Mutating a minibinder against a Treponema protein

The target is the Rho termination factor N-terminal domain-containing protein from Treponema.

Target sequence: MSKKYVVAEGFAFTSGGIILNEGDEITAENFGGNEDVFKAAIADKKIVESSELADEKKEDDKSSGKNPLEKLNKKELEDLAAKLNLETEGKKKEEIFASVKSFIGEYISKSAEASDEQIKEFAVIFGVEVEGKTKAEIVAALNELQK

Starting binder sequence: SNRTRNLVLLLDISGLKKDTDVNVIITDKDGNATTYPFFVSAKDPIVLLSGIDVPPDATRIETRFVKTGDVIIVDLN

Predicted starting complex, target first:
Amino acid sequence: MSKKYVVAEGFAFTSGGIILNEGDEITAENFGGNEDVFKAAIADKKIVESSELADEKKEDDKSSGKNPLEKLNKKELEDLAAKLNLETEGKKKEEIFASVKSFIGEYISKSAEASDEQIKEFAVIFGVEVEGKTKAEIVAALNELQK
Amino acid sequence: SNRTRNLVLLLDISGLKKDTDVNVIITDKDGNATTYPFFVSAKDPIVLLSGIDVPPDATRIETRFVKTGDVIIVDLN
């Protein structure tokens, strides 16, 4: 029986110009076939077996006081707002930010009427992971963005 | 929100001829850079560098070999 290994929560691996994030599958091939280095990473708990079934909210946006939208620079925020058809010309970063949060909050308030597909399409705009997530999990992630 | 990730950087240095310092530079979305210095020995064909914090707003990981001037760039999503 072959076992699957994934990058442990809180870790990222990079090799050869690519990056593997927590939950991504990783094998000895990522280490150039060096089994000793691979096994050492497993022993150091940087790599774990996927049998744990731990797909619980890897994007733990519940970090209080840290809204990911606040970390966007003005250009990134303008690009995001444009995707939402929000006015950005002549506005300060704080004003654009408030508009985006208000838009998300309004969407959340009517999300009970949205189909699963509709809410997934909306969430993808903000980079929220939707694969394998319930509607409630996606709404919770969106709610963290508007706080 | 995303949290700070603990980066493990794997370097294949089997072609390296001399020992060198290596600087790993994490750049955030505002252009602020944090540098993590390491020393690598040319006797080791594969090196695993750790203890590098990648904040959730990081946009770029840059690995610079001081002696040779070689650079590896990883753009973050």

All structures here are computed rather than measured, so every effect on binding is a prediction.

1. Q: In the starting binder, our first baseline, L10 makes a backbone hydrogen bond to target T14 and contacts S15 and F31. Binder I46 grazes target F31 and N34, and S1 has no steady partner. What does S1A+L10S+I46F do?

A: Computed binding hardly moves. S10 keeps the backbone bond and target F31 but loses S15, while F46 rests against target F31 and V37, and binder L7 gains target F13. Gains and losses may cancel.

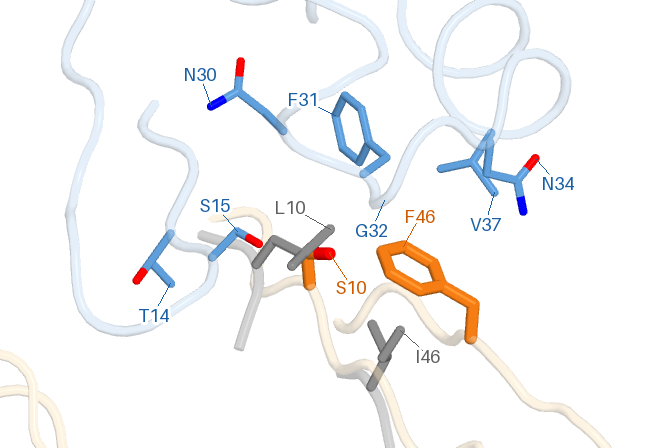
L10S+I46F near target T14, S15, F31 and V37, with old side chains gray, new ones orange and target residues blue. Dashes in these pictures mark polar contacts in a single prediction; the text follows the consensus of the predictions, so the two can differ.

2. Q: Binder I72, on strand 6, just brushes target G17. How does I72M fare?

A: It ranks about level with the baseline, which stays. M72 finds no lasting contact, so the original touch probably contributes little.

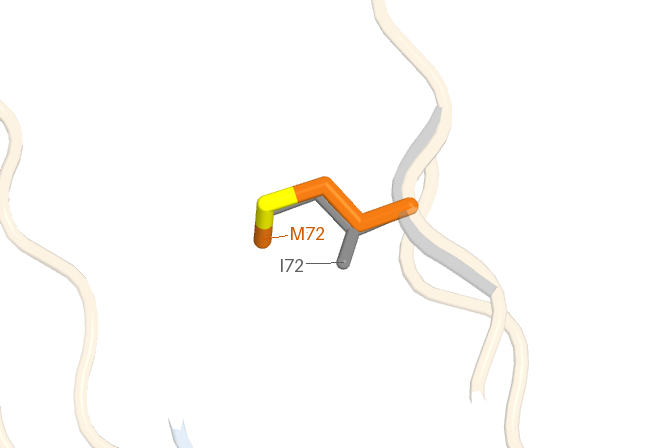
I72M, with the old binder laid onto the new pose and no target residue close enough to draw.

3. Q: Binder N6, on strand 1, forms backbone hydrogen bonds with target G10 and A12 and lies against F11. Binder loop residues S1 and K29 lack steady contacts. What follows from S1D+N6D+K29A?

A: The set is predicted to be harmless, but is not kept. D6 makes the same contacts, plausibly because backbone pairing depends little on this side chain.

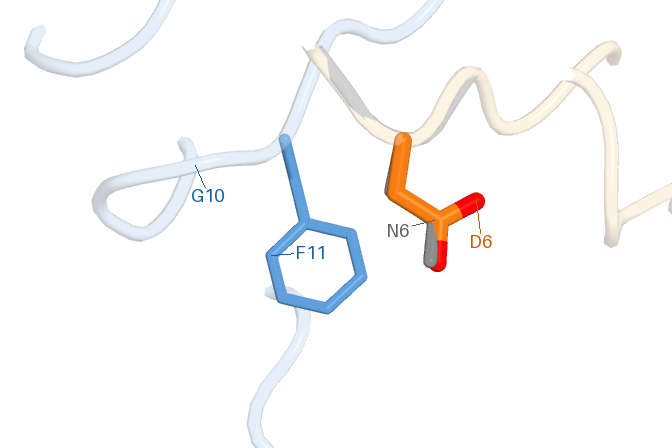
N6D beside target G10 and F11.

4. Q: Binder loop residue R5 leans on target A12 and hydrogen-bonds to N21. What happens when R5E reverses its charge?

A: Predicted affinity is lower. The variant cannot be placed reliably on the target, so its contacts are unknown. Repulsion from acidic target residues such as E9 and E22 is one possible cause.

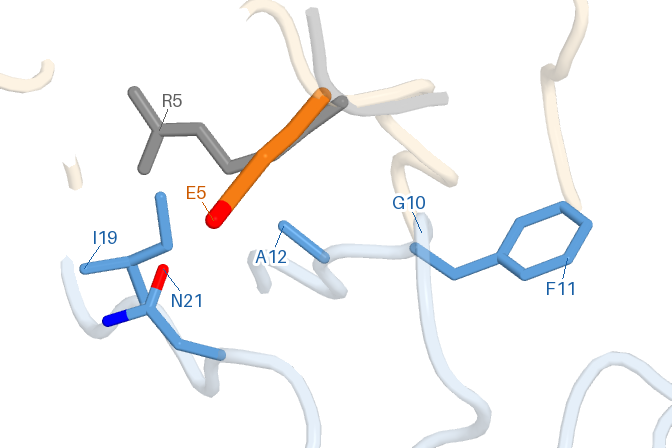
R5E with target G10, A12 and N21.

5. Q: In the same loop, binder R3 forms a salt bridge with target E9. How does R3L compare?

A: It ranks lower, again without a trustworthy bound arrangement. Replacing a positive side chain with a hydrophobic one may be a poor match for this acidic patch.

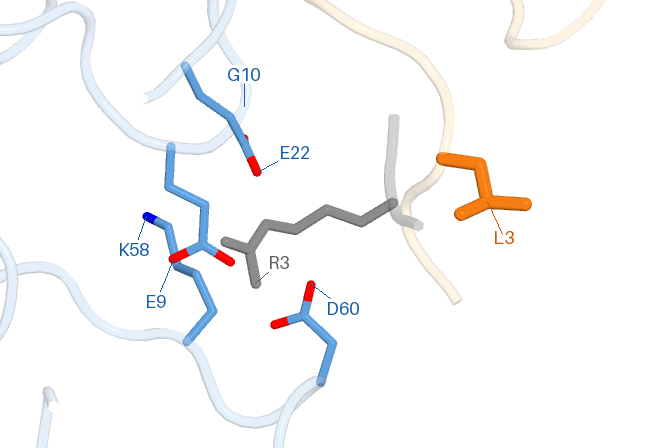
R3L with target E9, G10 and E22.

6. Q: Binder loop residue N2 has no consistent target partner. What is the effect of N2R?

A: Predicted affinity is essentially unchanged, and the starting design remains the baseline. R2 finds no partner either, which probably explains why its charge adds nothing.

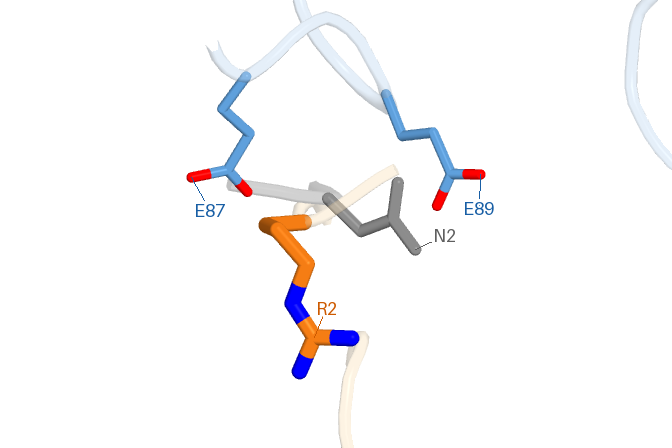
N2R with target E87 and E89, the old binder laid onto the new pose.

7. Q: Binder L10, on strand 1, pairs with the backbone of target T14 and contacts S15 and F31. What does L10I do?

A: Computed binding goes up sharply, and this variant becomes the baseline. I10 keeps those contacts and adds target F13. Isoleucine branches next to the backbone, which may both favor the strand conformation and fit the two aromatic rings better.

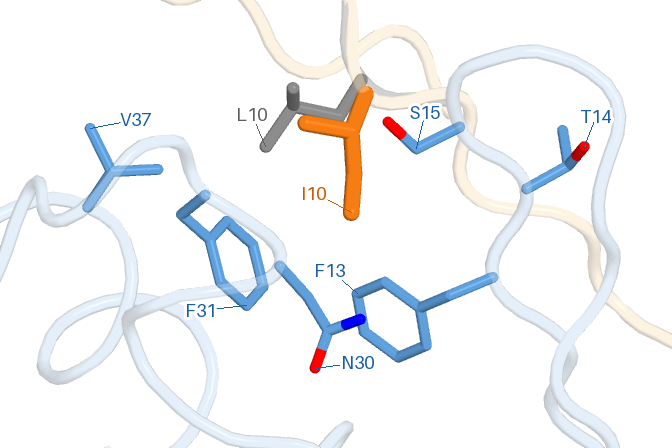
L10I among target F13, T14, S15 and F31.

8. Q: With I10 in place, binder R5 still contacts target A12 and hydrogen-bonds to N21. How does R5E fare in this round?

A: The mutation is predicted to diminish binding and is dropped. E5 keeps a hydrogen bond to target N21 but loses A12, suggesting that arginine's reach or charge matters beyond that bond.

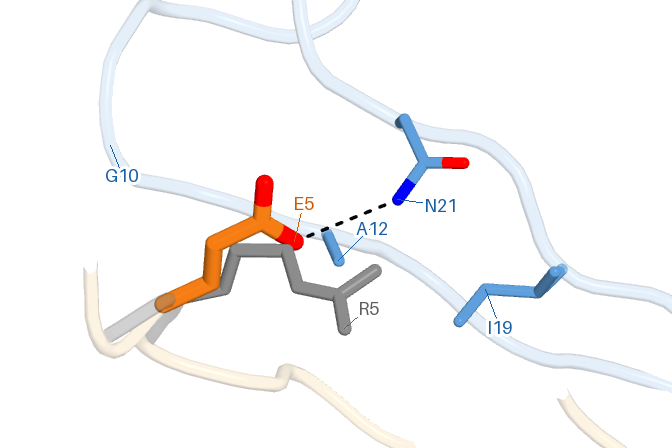
R5E near target G10, A12, I19 and N21.

9. Q: Binder V54 sits in a loop without steady target contact. What comes of V54L?

A: The variant ranks higher, so L54 joins the baseline. It lightly touches target A12 and I19, while binder R5 shifts from target A12 to G10. The longer side chain may fill space at the interface edge, though such faint contacts are an incomplete explanation.

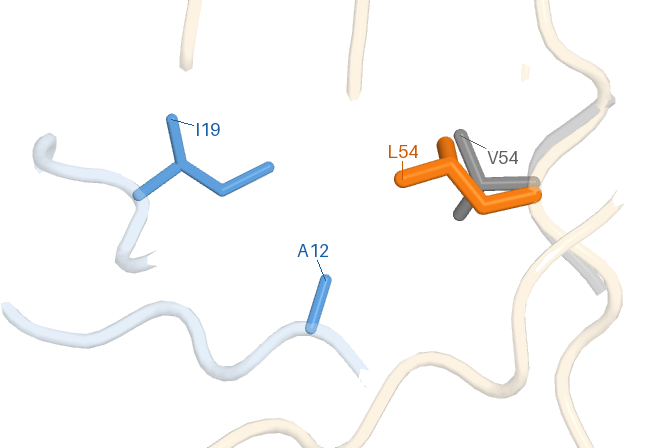
V54L near target A12 and I19, the old binder laid onto the new pose.

10. Q: Binder loop residue S50 only skims target K46. Does S50E change the ranking?

A: Not appreciably, and the baseline stands. E50 forms a salt bridge with target K46, and binder R5 gains contact with target E22. The cost of drawing charges away from water may offset their attraction.

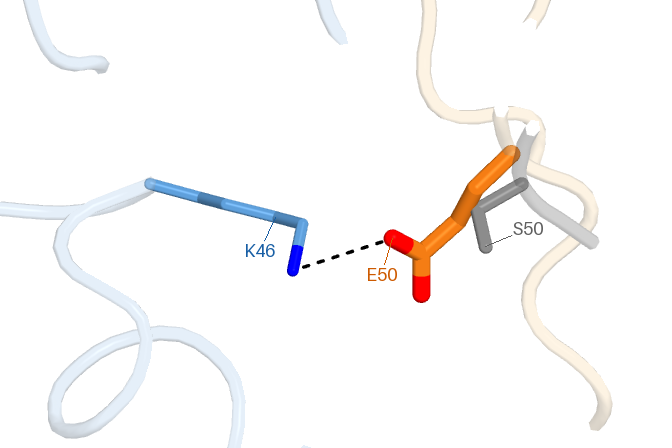
S50E beside target K46.

11. Q: Binder L7, on strand 1, covers target A12 and T14. In the binder's tail, L76 meets target I19 and N77 has no steady partner. What about L7Q+L76Q+N77D?

A: Predicted affinity is far lower, and no dependable pose emerges. Making two hydrophobic contacts polar is a likely cause, but no single mutation can be blamed.

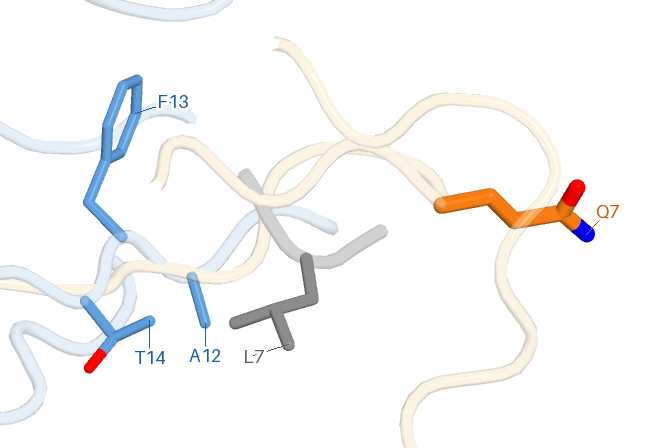
L7Q with target A12, F13 and T14, the variant laid onto the earlier design's pose.

12. Q: Binder R5 now contacts target G10 and hydrogen-bonds to N21, binder L7 covers target A12 and T14, and S50 skims target K46. Where does R5A+L7V+S50N rank?

A: Far lower than the baseline. A5 only grazes target G10 and F11, and V7 scarcely reaches target A12 and T14, although N50 hydrogen-bonds to target K46. The two shortened side chains probably loosen the fit, but their effects are not separated.

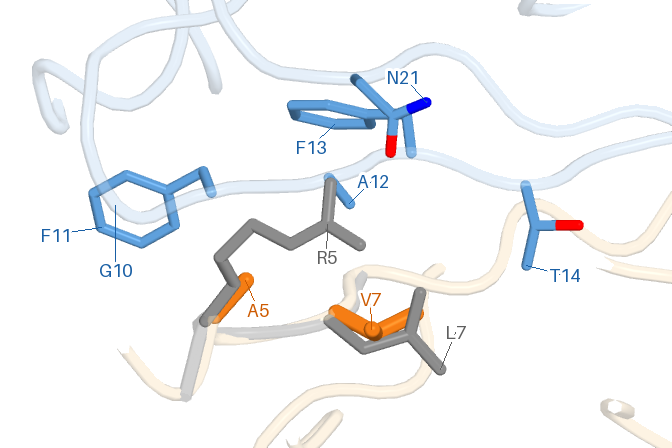
R5A+L7V with target G10, F11, A12, T14 and N21.

13. Q: Binder L9, on strand 1, rests on target T14, loop residue I13 lacks a steady contact, and S50 skims target K46. What does L9V+I13K+S50E do?

A: Together they are predicted to boost binding, and all three enter the baseline. V9 retains target T14, K13 has no partner, E50 forms a salt bridge with target K46, and binder V74 gains target I19. Since S50E alone is neutral, the gain probably involves the other mutations, perhaps through valine's preference for strands or lysine's suitability for an exposed loop.

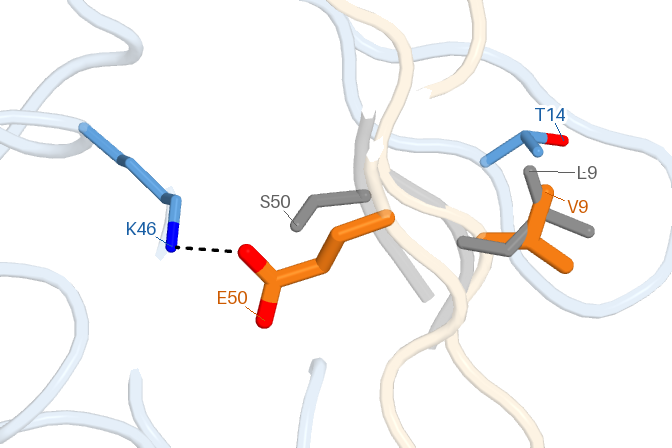
L9V+S50E with target T14 and K46.

14. Q: Binder V74, on strand 6, lies against target G17 and I19. How does V74T compare?

A: Computed binding holds steady, and V74 stays. The similarly shaped T74 keeps both contacts and hydrogen-bonds to target T14, which binder I61 now also touches. The new bond may merely repay the cost of burying a hydroxyl.

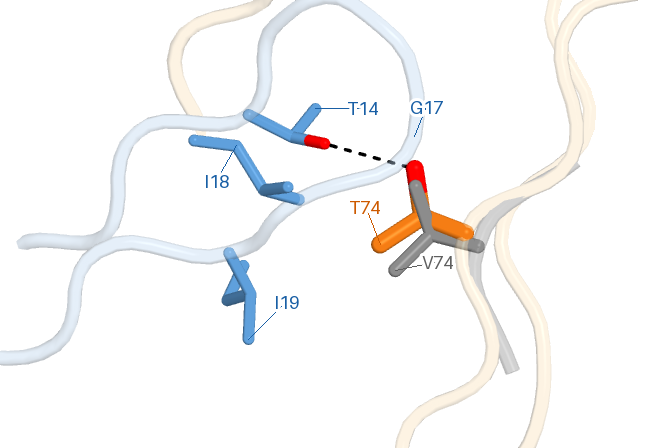
V74T near target T14, G17 and I19, the old binder laid onto the new pose.

15. Q: Binder I61, on strand 5, makes only glancing contact with target I19. What follows from I61R?

A: It is predicted to be very harmful. R61 just brushes target G17, while binder V9 loses target T14 and binder V74 loses target I19. Isoleucine may support these neighbors in a way that a long, charged side chain cannot.

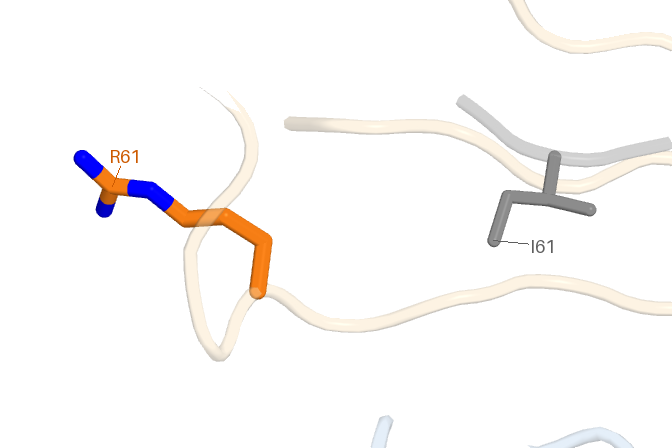
I61R, with the old binder laid onto the new pose and no target residue within drawing range.

16. Q: Binder V9 sits against target T14. What is the effect of V9H?

A: Computed binding goes down, so V9 is retained. H9 keeps the contact and adds a hydrogen bond to target T14, and binder I10 and V74 gain target N30 and I18, respectively. However, binder I46 loses target N34 and V37, so the bulkier ring may shift the binder away from that patch.

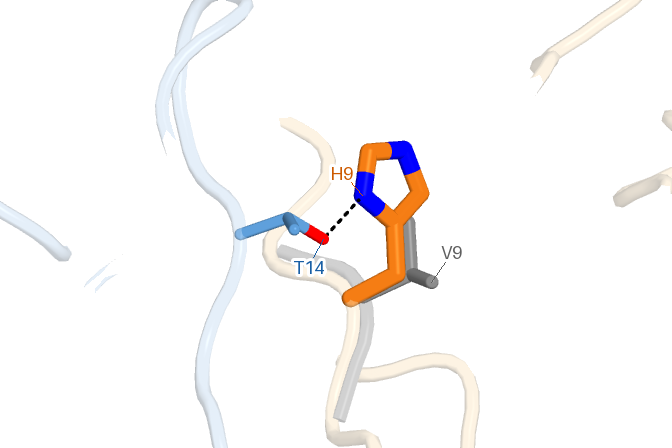
V9H beside target T14.

17. Q: Binder R3 now forms salt bridges with target E9 and E22. How does R3K fare?

A: It is predicted to be harmless, and the baseline is unchanged. K3 holds no steady contact, so the bridges appear dispensable here. Given the loss with leucine on the starting design, a positive or polar side chain may matter more than exact pairing.

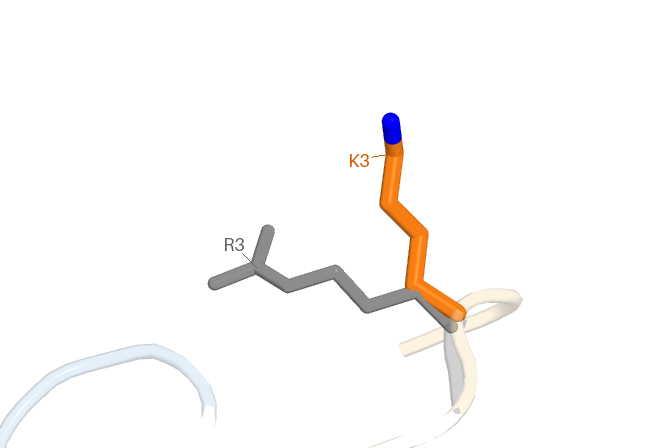
R3K, with the old binder laid onto the new pose and no target residue near enough to show.

18. Q: Binder V8, on strand 1, makes backbone hydrogen bonds with target A12 and T14 and contacts F13 and K46. What does V8I do?

A: The two designs rank about equally, and V8 stays. I8 preserves these contacts and adds target F11. Both branched side chains seem to suit the strand, with little to gain from the extra carbon.

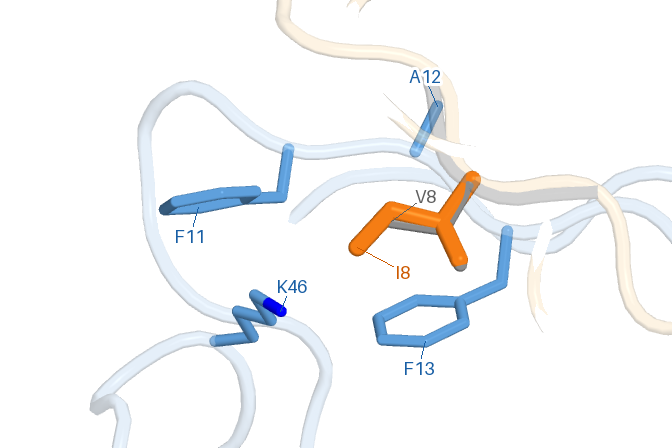
V8I among target F11, A12, F13 and K46.

The best design overall comes from round 13. It carries L9V+L10I+I13K+S50E+V54L, ranks far higher than the start and has a confidently predicted interface.

Final binder sequence: SNRTRNLVVILDKSGLKKDTDVNVIITDKDGNATTYPFFVSAKDPIVLLEGIDLPPDATRIETRFVKTGDVIIVDLN

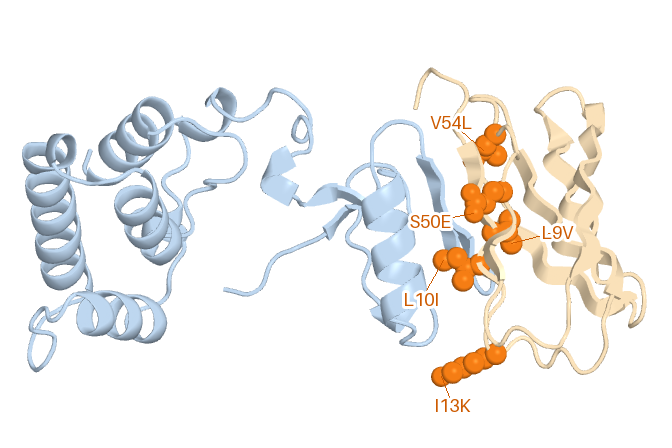
The whole final complex, with the target pale blue, the binder pale orange and side chains that differ from the start as orange spheres.

The predictions favor a binder strand whose positions 6, 8 and 10 pair with the backbone of target G10, A12 and T14. On that strand they favor isoleucine at 10, against target F13 and F31, a compact valine at 9 and probably leucine at 7. Position 8 accepts valine or isoleucine, and position 6 appears to tolerate aspartate.

Hydrophobic side chains flank the strand in the model: binder I46 and L48 cover target F31 and V37, while binder V74 and L76 meet target I19, with L54 and I61 close by. The predictions also prefer arginine at binder position 5 and arginine or lysine at 3, near target E9 and E22.

They disfavor glutamate at binder position 5, leucine at 3, histidine at 9 and arginine at 61, along with combinations that shorten 5 and 7 or make 7 and 76 polar. An added hydrogen bond or salt bridge does not by itself ensure higher predicted affinity.